How can a small protein hold a surface that mixes oily side chains, charged groups and backbone atoms able to form hydrogen bonds? Each calls for different chemistry, and a site on an ASCH domain-containing protein from Bacteroidales presents all three. The candidate partner is a helical minibinder of 89 residues.

Target sequence: MKILYMPLKKEWYEMIERGEKPEEYREESPYWRRRLIECYGAFGWCDVRGFDGRLCGGCSVGPIFKHFDAVCFSYGYTRRRMMFECRRITMGQGRPEWGAPNHETFIIKLGKRI

Starting binder: NLSRRDSDDDLTREEYYQINKALKKFFKALKKFEKRLKRNGRASKKERKEFREAKKAFKELARATMRGGSLAILQRLLNRLQRLIKRFQ

Modelled complex:
Amino acid sequence: MKILYMPLKKEWYEMIERGEKPEEYREESPYWRRRLIECYGAFGWCDVRGFDGRLCGGCSVGPIFKHFDAVCFSYGYTRRRMMFECRRITMGQGRPEWGAPNHETFIIKLGKRI
Amino acid sequence: NLSRRDSDDDLTREEYYQINKALKKFFKALKKFEKRLKRNGRASKKERKEFREAKKAFKELARATMRGGSLAILQRLLNRLQRLIKRFQ
């Protein structure tokens, strides 16, 4: 079982817990690209801008996202946890009412609670 | 079972999984073809063109998947890529 672990601020954690927020957002940074993107390295086909060139010398497809069965959210850096199906990961514009910034991000779309 | 509809609600978790699985399979097939073309040294103009077309189609499918493409769009792109890859099996 492949689990994506991520901490959440209180407000967003509680919105997801209540079923009001169906997705979570992360900046397209070198850190999150390494966490979320399956890099096939050998082809030189990567079209995603902003990726560290040293780390992505060969992804030829734009990102194919890693497979995750679930997302495990933590309530800040406490031990309180909840887990949801990982439905889909995309890149696009999220919704400000769910905490999205006004620019493209990674979007982790959730399924049912586990 | 979403709490709210989004713009791309015709793609289920299983459909997304199957598309990503297909992408990985096609990637491996294209990798094999590329290796064959490099080892041959004298790959024909037709073979090189077929590889470029398949590579482009693969990129289109992967990009559409990443950008939240609908099932209809992804299925069309997937079928096109599958046809192109069969040409060099």

All structures and binding changes here come from a computational model that assesses predicted interfaces; none is measured. Each mutant is built from the reference, the best design so far, and compared with it. Residues belong to the binder unless marked as the target's.

## L2S

Q: L2, in the opening loop, only grazes target L110. Is L2S likely to strengthen binding?

A: No, it is predicted to weaken it, and the reference stays. The mutant cannot be placed reliably, which so faint an original contact does not explain.

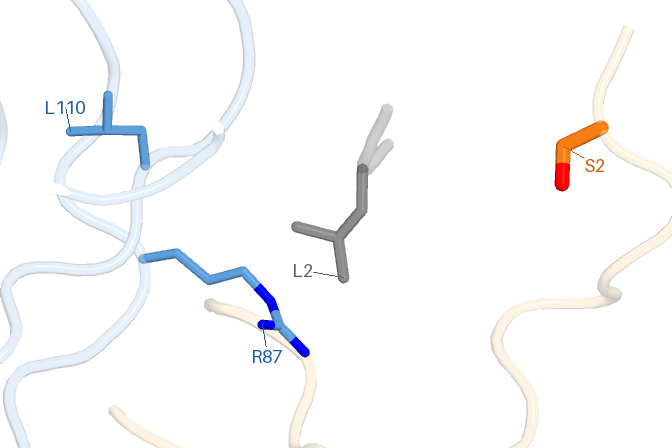
L2S overlaid on the reference pose, with the old side chain gray, the new one orange, and target R87 and L110 blue. Dashes in these pictures mark polar contacts in a single prediction; some don't hold up in repeat predictions, and the text doesn't count them.

## D9Y

Q: Loop residue D9 lightly touches target R87. Would D9Y strengthen the binder's grip?

A: No, the predicted grip is far weaker, with no dependable pose, so D9 stays. Removing a negative charge beside a positive part of the target may be the cost.

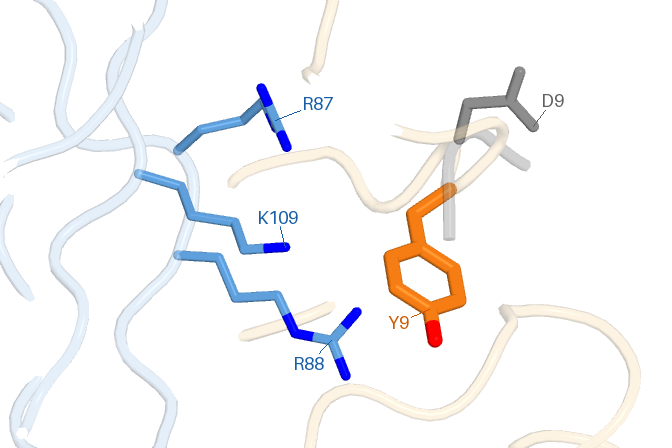
D9Y with target R87, R88 and K109.

## R13E/F51Y/K55R

Q: R13 in helix 1 lies against target E85 and R87, forms a salt bridge with that glutamate and hydrogen-bonds to the backbone of target D69. In helix 2, F51 skims target F43 and W45, and K55 rests on target W45. Is complex formation favoured or disfavoured by R13E/F51Y/K55R?

A: Strongly disfavoured in the model, and the reference stands. The arrangement becomes uncertain. E13 could repel target E85, but its effect cannot be separated from the others.

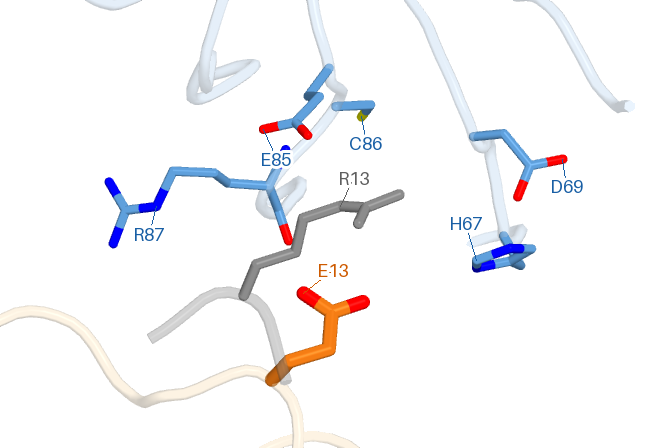
R13E with target H67, D69, E85, C86 and R87.

## R4Q/A64Q/G69Q

Q: Loop residue R4 has no steady partner. A64 in helix 2 brushes target R88, to which loop residue G69 makes a backbone hydrogen bond. Is R4Q/A64Q/G69Q likely to strengthen binding?

A: No, predicted binding is much weaker, and none of the three is kept. No clear pose emerges. Glutamines replacing two tiny residues might crowd target R88.

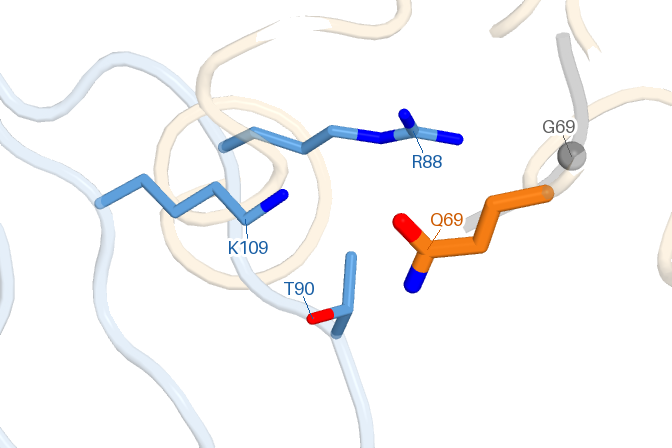
G69Q overlaid on the reference pose, with target R88, T90 and K109.

## Y16W

Q: Y16 in helix 1 leans on target R88 and hydrogen-bonds to the backbone of target I89. Would Y16W tighten the grip?

A: No, the modelled grip weakens greatly, so Y16 remains. The binder loses its well-defined placement. Tryptophan is bulkier and lacks tyrosine's hydroxyl, so it probably cannot make the same bond.

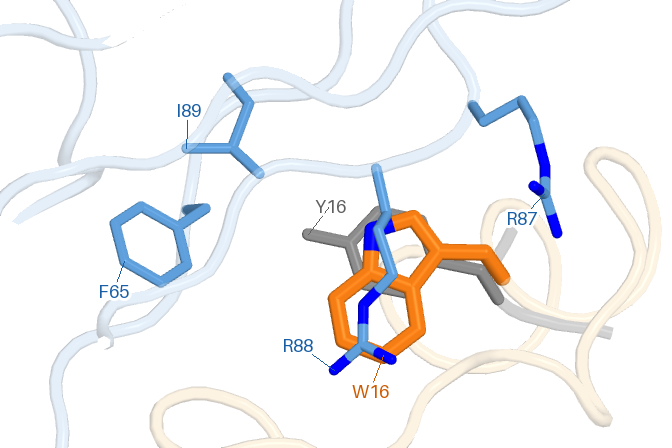
Y16W with target F65, R87, R88 and I89.

## M66F

Q: M66 in helix 2 sits among target P63, F65 and M91, sharing a backbone-to-backbone hydrogen bond with the last. Does M66F favour or disfavour complex formation?

A: It is predicted to favour it, and this mutant becomes the reference. F66 keeps those contacts and reaches target F106, while F27 trades target F43 for A42. The rigid ring probably fills this hydrophobic pocket more completely than methionine does.

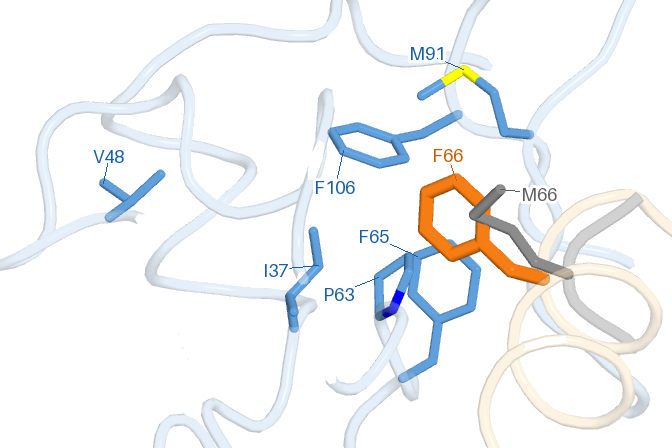
M66F with target I37, V48, P63, F65, M91 and F106.

## Y16L

Q: Y16 still rests on target R88 and bonds to the backbone of target I89. Is Y16L likely to strengthen binding?

A: No, a large loss is predicted, without a trustworthy pose, and tyrosine stays. Both a larger and a smaller hydrophobic residue fare badly, suggesting that the site needs a hydroxyl held at tyrosine's particular reach.

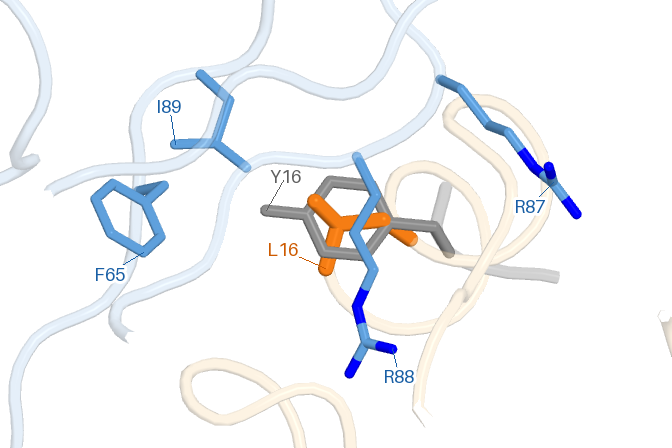
Y16L overlaid on the reference pose, with target F65, R87, R88 and I89.

## K24R/R63W

Q: K24 in helix 1 forms a salt bridge with target E38 and touches target Y40. R63 in helix 2 has no lasting contact. Would K24R/R63W strengthen the grip?

A: Yes, computed binding improves, and both substitutions enter the reference. R24 keeps the salt bridge and hydrogen-bonds to the backbone of target F65, while W63 covers target G62 and P63. F27 leaves target A42, and F58 leaves target W45. Arginine's extra hydrogen-bond donors, tryptophan's broad face or both could supply the gain.

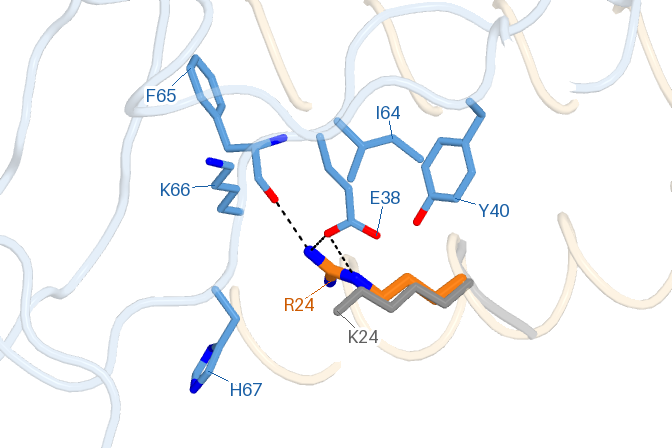
K24R with target E38, Y40, I64, F65, K66 and H67.

## K59T/G68W

Q: K59 in helix 2 lies along target S60 and V61, and loop residue G68 just meets target R88 and T90. Is complex formation favoured or disfavoured by K59T/G68W?

A: Heavily disfavoured, the model predicts, and neither is retained. The binder's position is unresolved. Threonine may reach too little of the target, or tryptophan may not fit the loop.

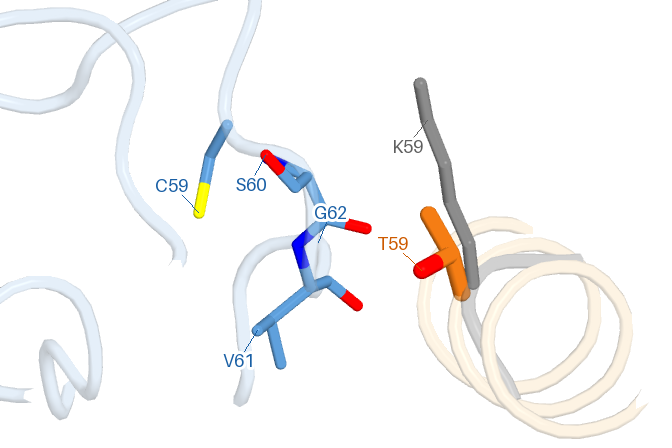
K59T overlaid on the reference pose, with target C59, S60, V61 and G62.

## E34I/F66H

Q: E34 in helix 1 touches and hydrogen-bonds to target W45. F66 now nestles among target I37, P63, F65, M91 and F106. Is E34I/F66H likely to strengthen binding?

A: No, expected binding falls sharply, and the reference holds. No reliable complex is found. Polar histidine plausibly suits the oily pocket poorly, although isoleucine also gives up a hydrogen-bonding side chain.

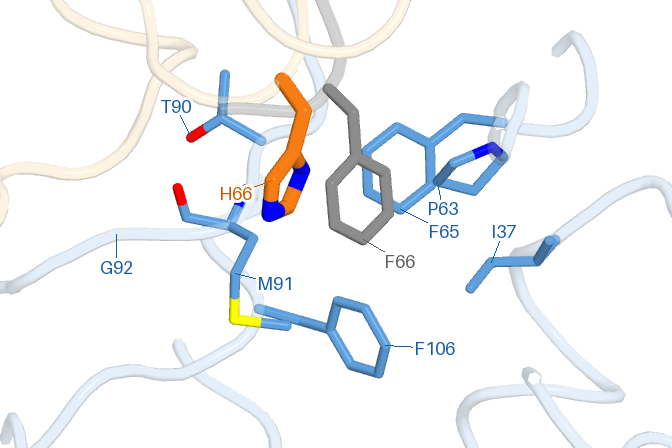
F66H overlaid on the reference pose, with target residues including I37, P63, F65, M91 and F106.

## K55A

Q: K55 in helix 2 rests against target W45. Would K55A improve the grip?

A: No, predicted binding stays roughly where it was, and the reference keeps lysine. A55 grazes target F43 and the pose shifts. L30 and E34 meet target F43, and E34 bonds to the backbone of target G44. Meanwhile R24 loses its salt bridge to target E38, and F27 and L30 leave target W45. These gains and losses may cancel.

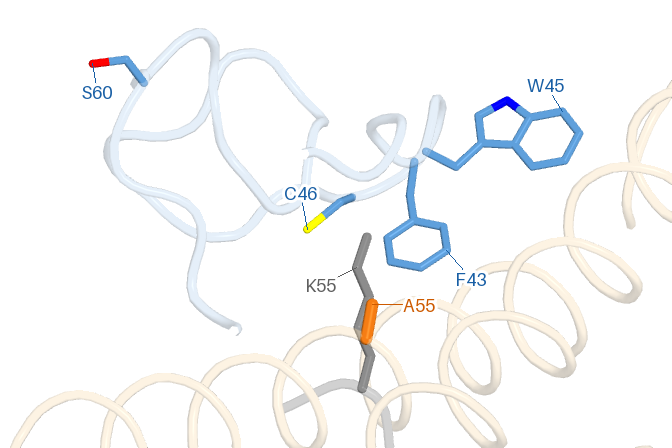
K55A with target F43, W45, C46 and S60.

## G69S

Q: G69, in the loop after helix 2, bonds through its backbone to target R88. Does G69S favour or disfavour complex formation?

A: It strongly disfavours it in the prediction, so glycine stays. S69 makes the same bond, so the contacts do not explain the loss. The loop may need glycine's small size or backbone freedom, which would also fit the mutant containing G69Q.

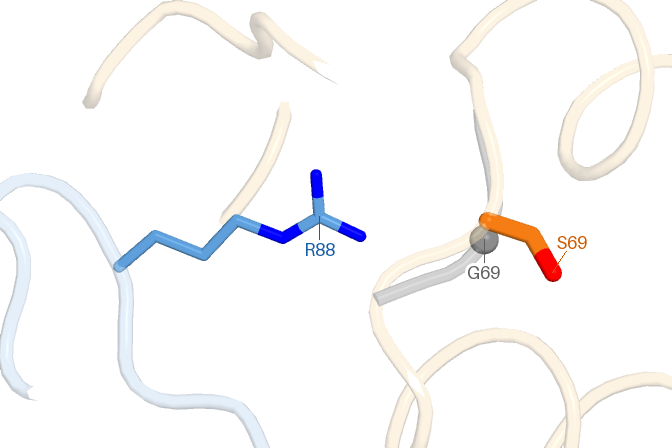
G69S with target R88.

## E34R

Q: E34 in helix 1 lies against target W45 and hydrogen-bonds to it. Is E34R likely to strengthen binding?

A: Yes, the model expects it to, and R34 joins the reference. It stays against target W45 without the hydrogen bond, while K55 moves from that tryptophan to target S60. Arginine's flat, positive end can interact well with an aromatic ring, which is one possible reason.

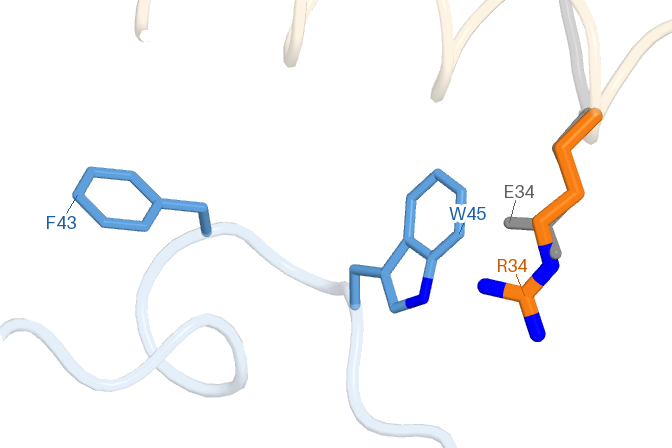
E34R with target F43 and W45.

## Y17H/K31G/R48K

Q: In helix 1, Y17 touches target H67 and K31 bonds to the backbone of target F43. R48 in helix 2 has no regular partner. Would Y17H/K31G/R48K strengthen the grip?

A: Yes, the modelled grip is stronger, and all three carry forward. H17 still meets target H67, G31 only brushes target W45, and K48 remains free. F27 gains contact with target G44 and a backbone hydrogen bond to target W45. K28 reaches target F43, while K55 stops resting on target S60. Removing the side chain at 31 may let the target settle closer, though no substitution is tested alone.

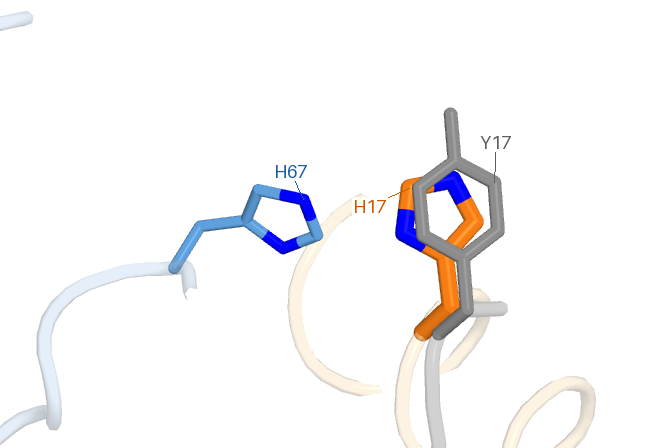
Y17H with target H67.

## L2F/R13A

Q: Loop residue L2 now has no steady contact. R13 in helix 1 forms a salt bridge with target D69 and lies against target E85 and R87. Is complex formation favoured or disfavoured by L2F/R13A?

A: Neither; predicted formation is about the same, and the reference is unchanged. F2 finds no partner, A13 still touches target E85 and R87, and K55 loses a hydrogen bond to target S60. The salt bridge at 13 seems dispensable here.

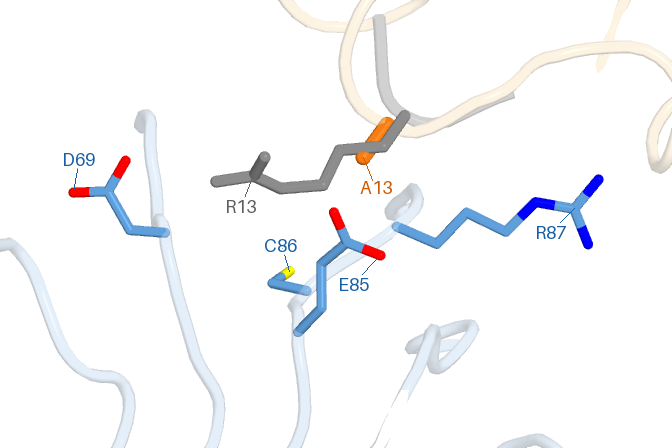
R13A with target D69, E85, C86 and R87.

## R24K/F58L/G68S

Q: R24 in helix 1 contacts target F43 and I64 and bonds to the backbone of target F65. F58 in helix 2 sits against target Y40 and V61, and loop residue G68 skims target R88 and T90. Is R24K/F58L/G68S likely to strengthen binding?

A: No, computed binding is far weaker, and the mutant is set aside. Its pose is uncertain. Even conservative swaps might cost a hydrogen bond, aromatic packing or loop flexibility, and any of these could be responsible.

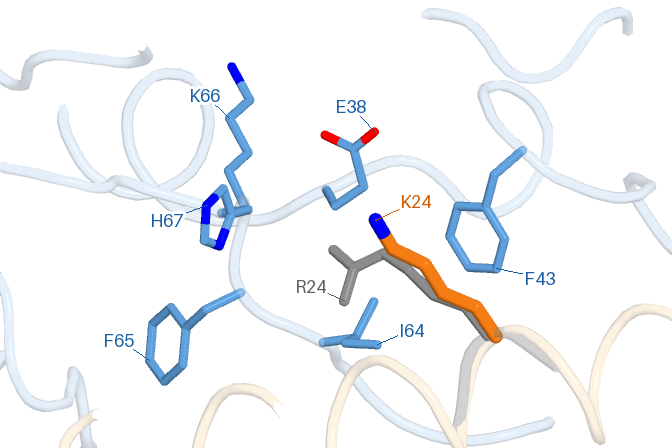
R24K overlaid on the reference pose, with target E38, F43, I64, F65, K66 and H67.

## W63F/F66M/G68Q

Q: In helix 2, W63 covers target G62 and P63, and F66 fills its pocket. Loop residue G68 has only glancing contact with target R88 and T90. Would W63F/F66M/G68Q tighten the grip?

A: No, the predicted grip is much weaker, and the reference stays. F63 keeps the same partners, but M66 misses target I37 and F106. Q68 adds hydrogen bonds to target T90 and K109, and contacts at F51, K55 and F58 rearrange. New bonds evidently need not bring a net gain. Given the earlier M66F result, poorer pocket filling probably contributes.

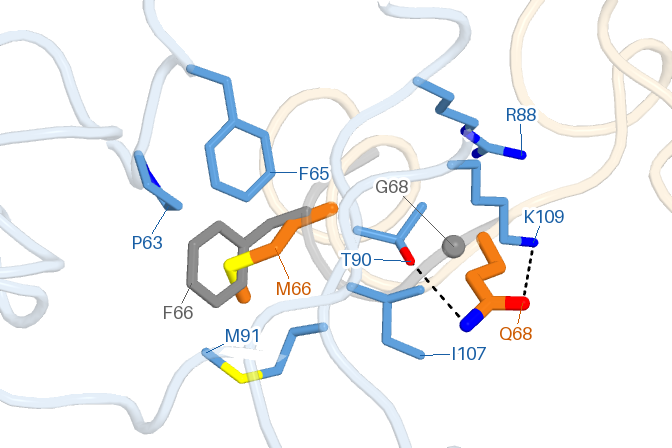
F66M and G68Q with target residues including P63, F65, T90, M91 and K109.

## K28Y/R34K/F66T

Q: In helix 1, K28 meets target F43 and R34 meets target W45, while F66 occupies the pocket from helix 2. Is complex formation favoured or disfavoured by K28Y/R34K/F66T?

A: Strongly disfavoured in the model, so none is adopted. Y28 still meets target F43, but K34 scarcely reaches target W45. T66 keeps its backbone bond yet loses packing against target I37, M91 and F106. Among other shifts, F27 loses its bond to target W45. An underfilled pocket and a looser hold on that tryptophan are both plausible causes.

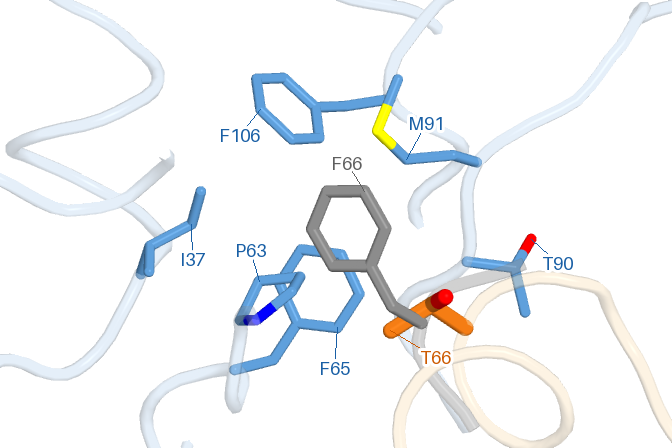
F66T with target I37, P63, F65, T90, M91 and F106.

## The resulting design

The best design carries Y17H/K24R/K31G/E34R/R48K/R63W/M66F. It is predicted to bind far better than the start, with a confidently modelled interface.

Final binder: NLSRRDSDDDLTREEYHQINKALRKFFKALGKFRKRLKRNGRASKKEKKEFREAKKAFKELAWATFRGGSLAILQRLLNRLQRLIKRFQ

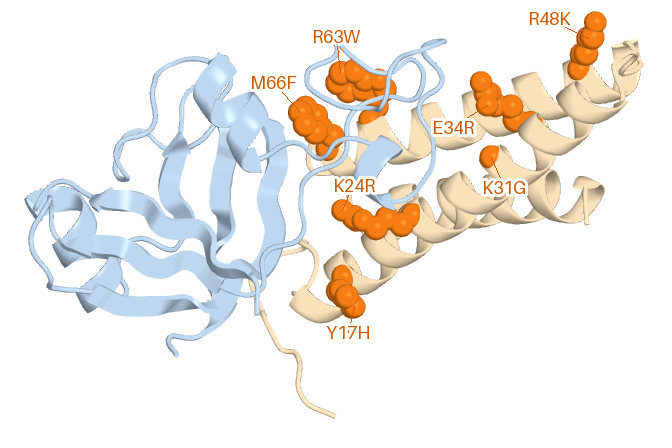
The whole final complex, with the target pale blue, the binder pale orange and side chains that differ from the start as orange spheres.

## What this target wants

The predictions favour aromatic side chains across the site's hydrophobic parts. The clearest case is phenylalanine at 66, in the pocket of target I37, P63, F65, M91 and F106. F27 and F58 both meet target Y40 and V61, and arginine is preferred to glutamate at 34, beside target W45. W63 over target G62 and P63 and R24 at the backbone of target F65 are supported as a pair, and H17, G31 and K48 only as a group.

Along the target's strands, the predictions favour precise hydrogen bonding: tyrosine at 16 to the backbone of target I89, and backbone bonds from L11, T65, F66 and G69 to target R87, R88 and M91. Complementary charges accompany these, with D10 facing target R87, R88 and K109, K55 facing target D47, and R67 facing target E104. Alanine is nevertheless tolerated at 13 and 55 in the designs where it is tried.

The predictions argue against replacing Y16 or G69, against L2S and D9Y, and against smaller or polar residues at 66. Keeping G68 is also prudent, although its replacements are only seen alongside other substitutions.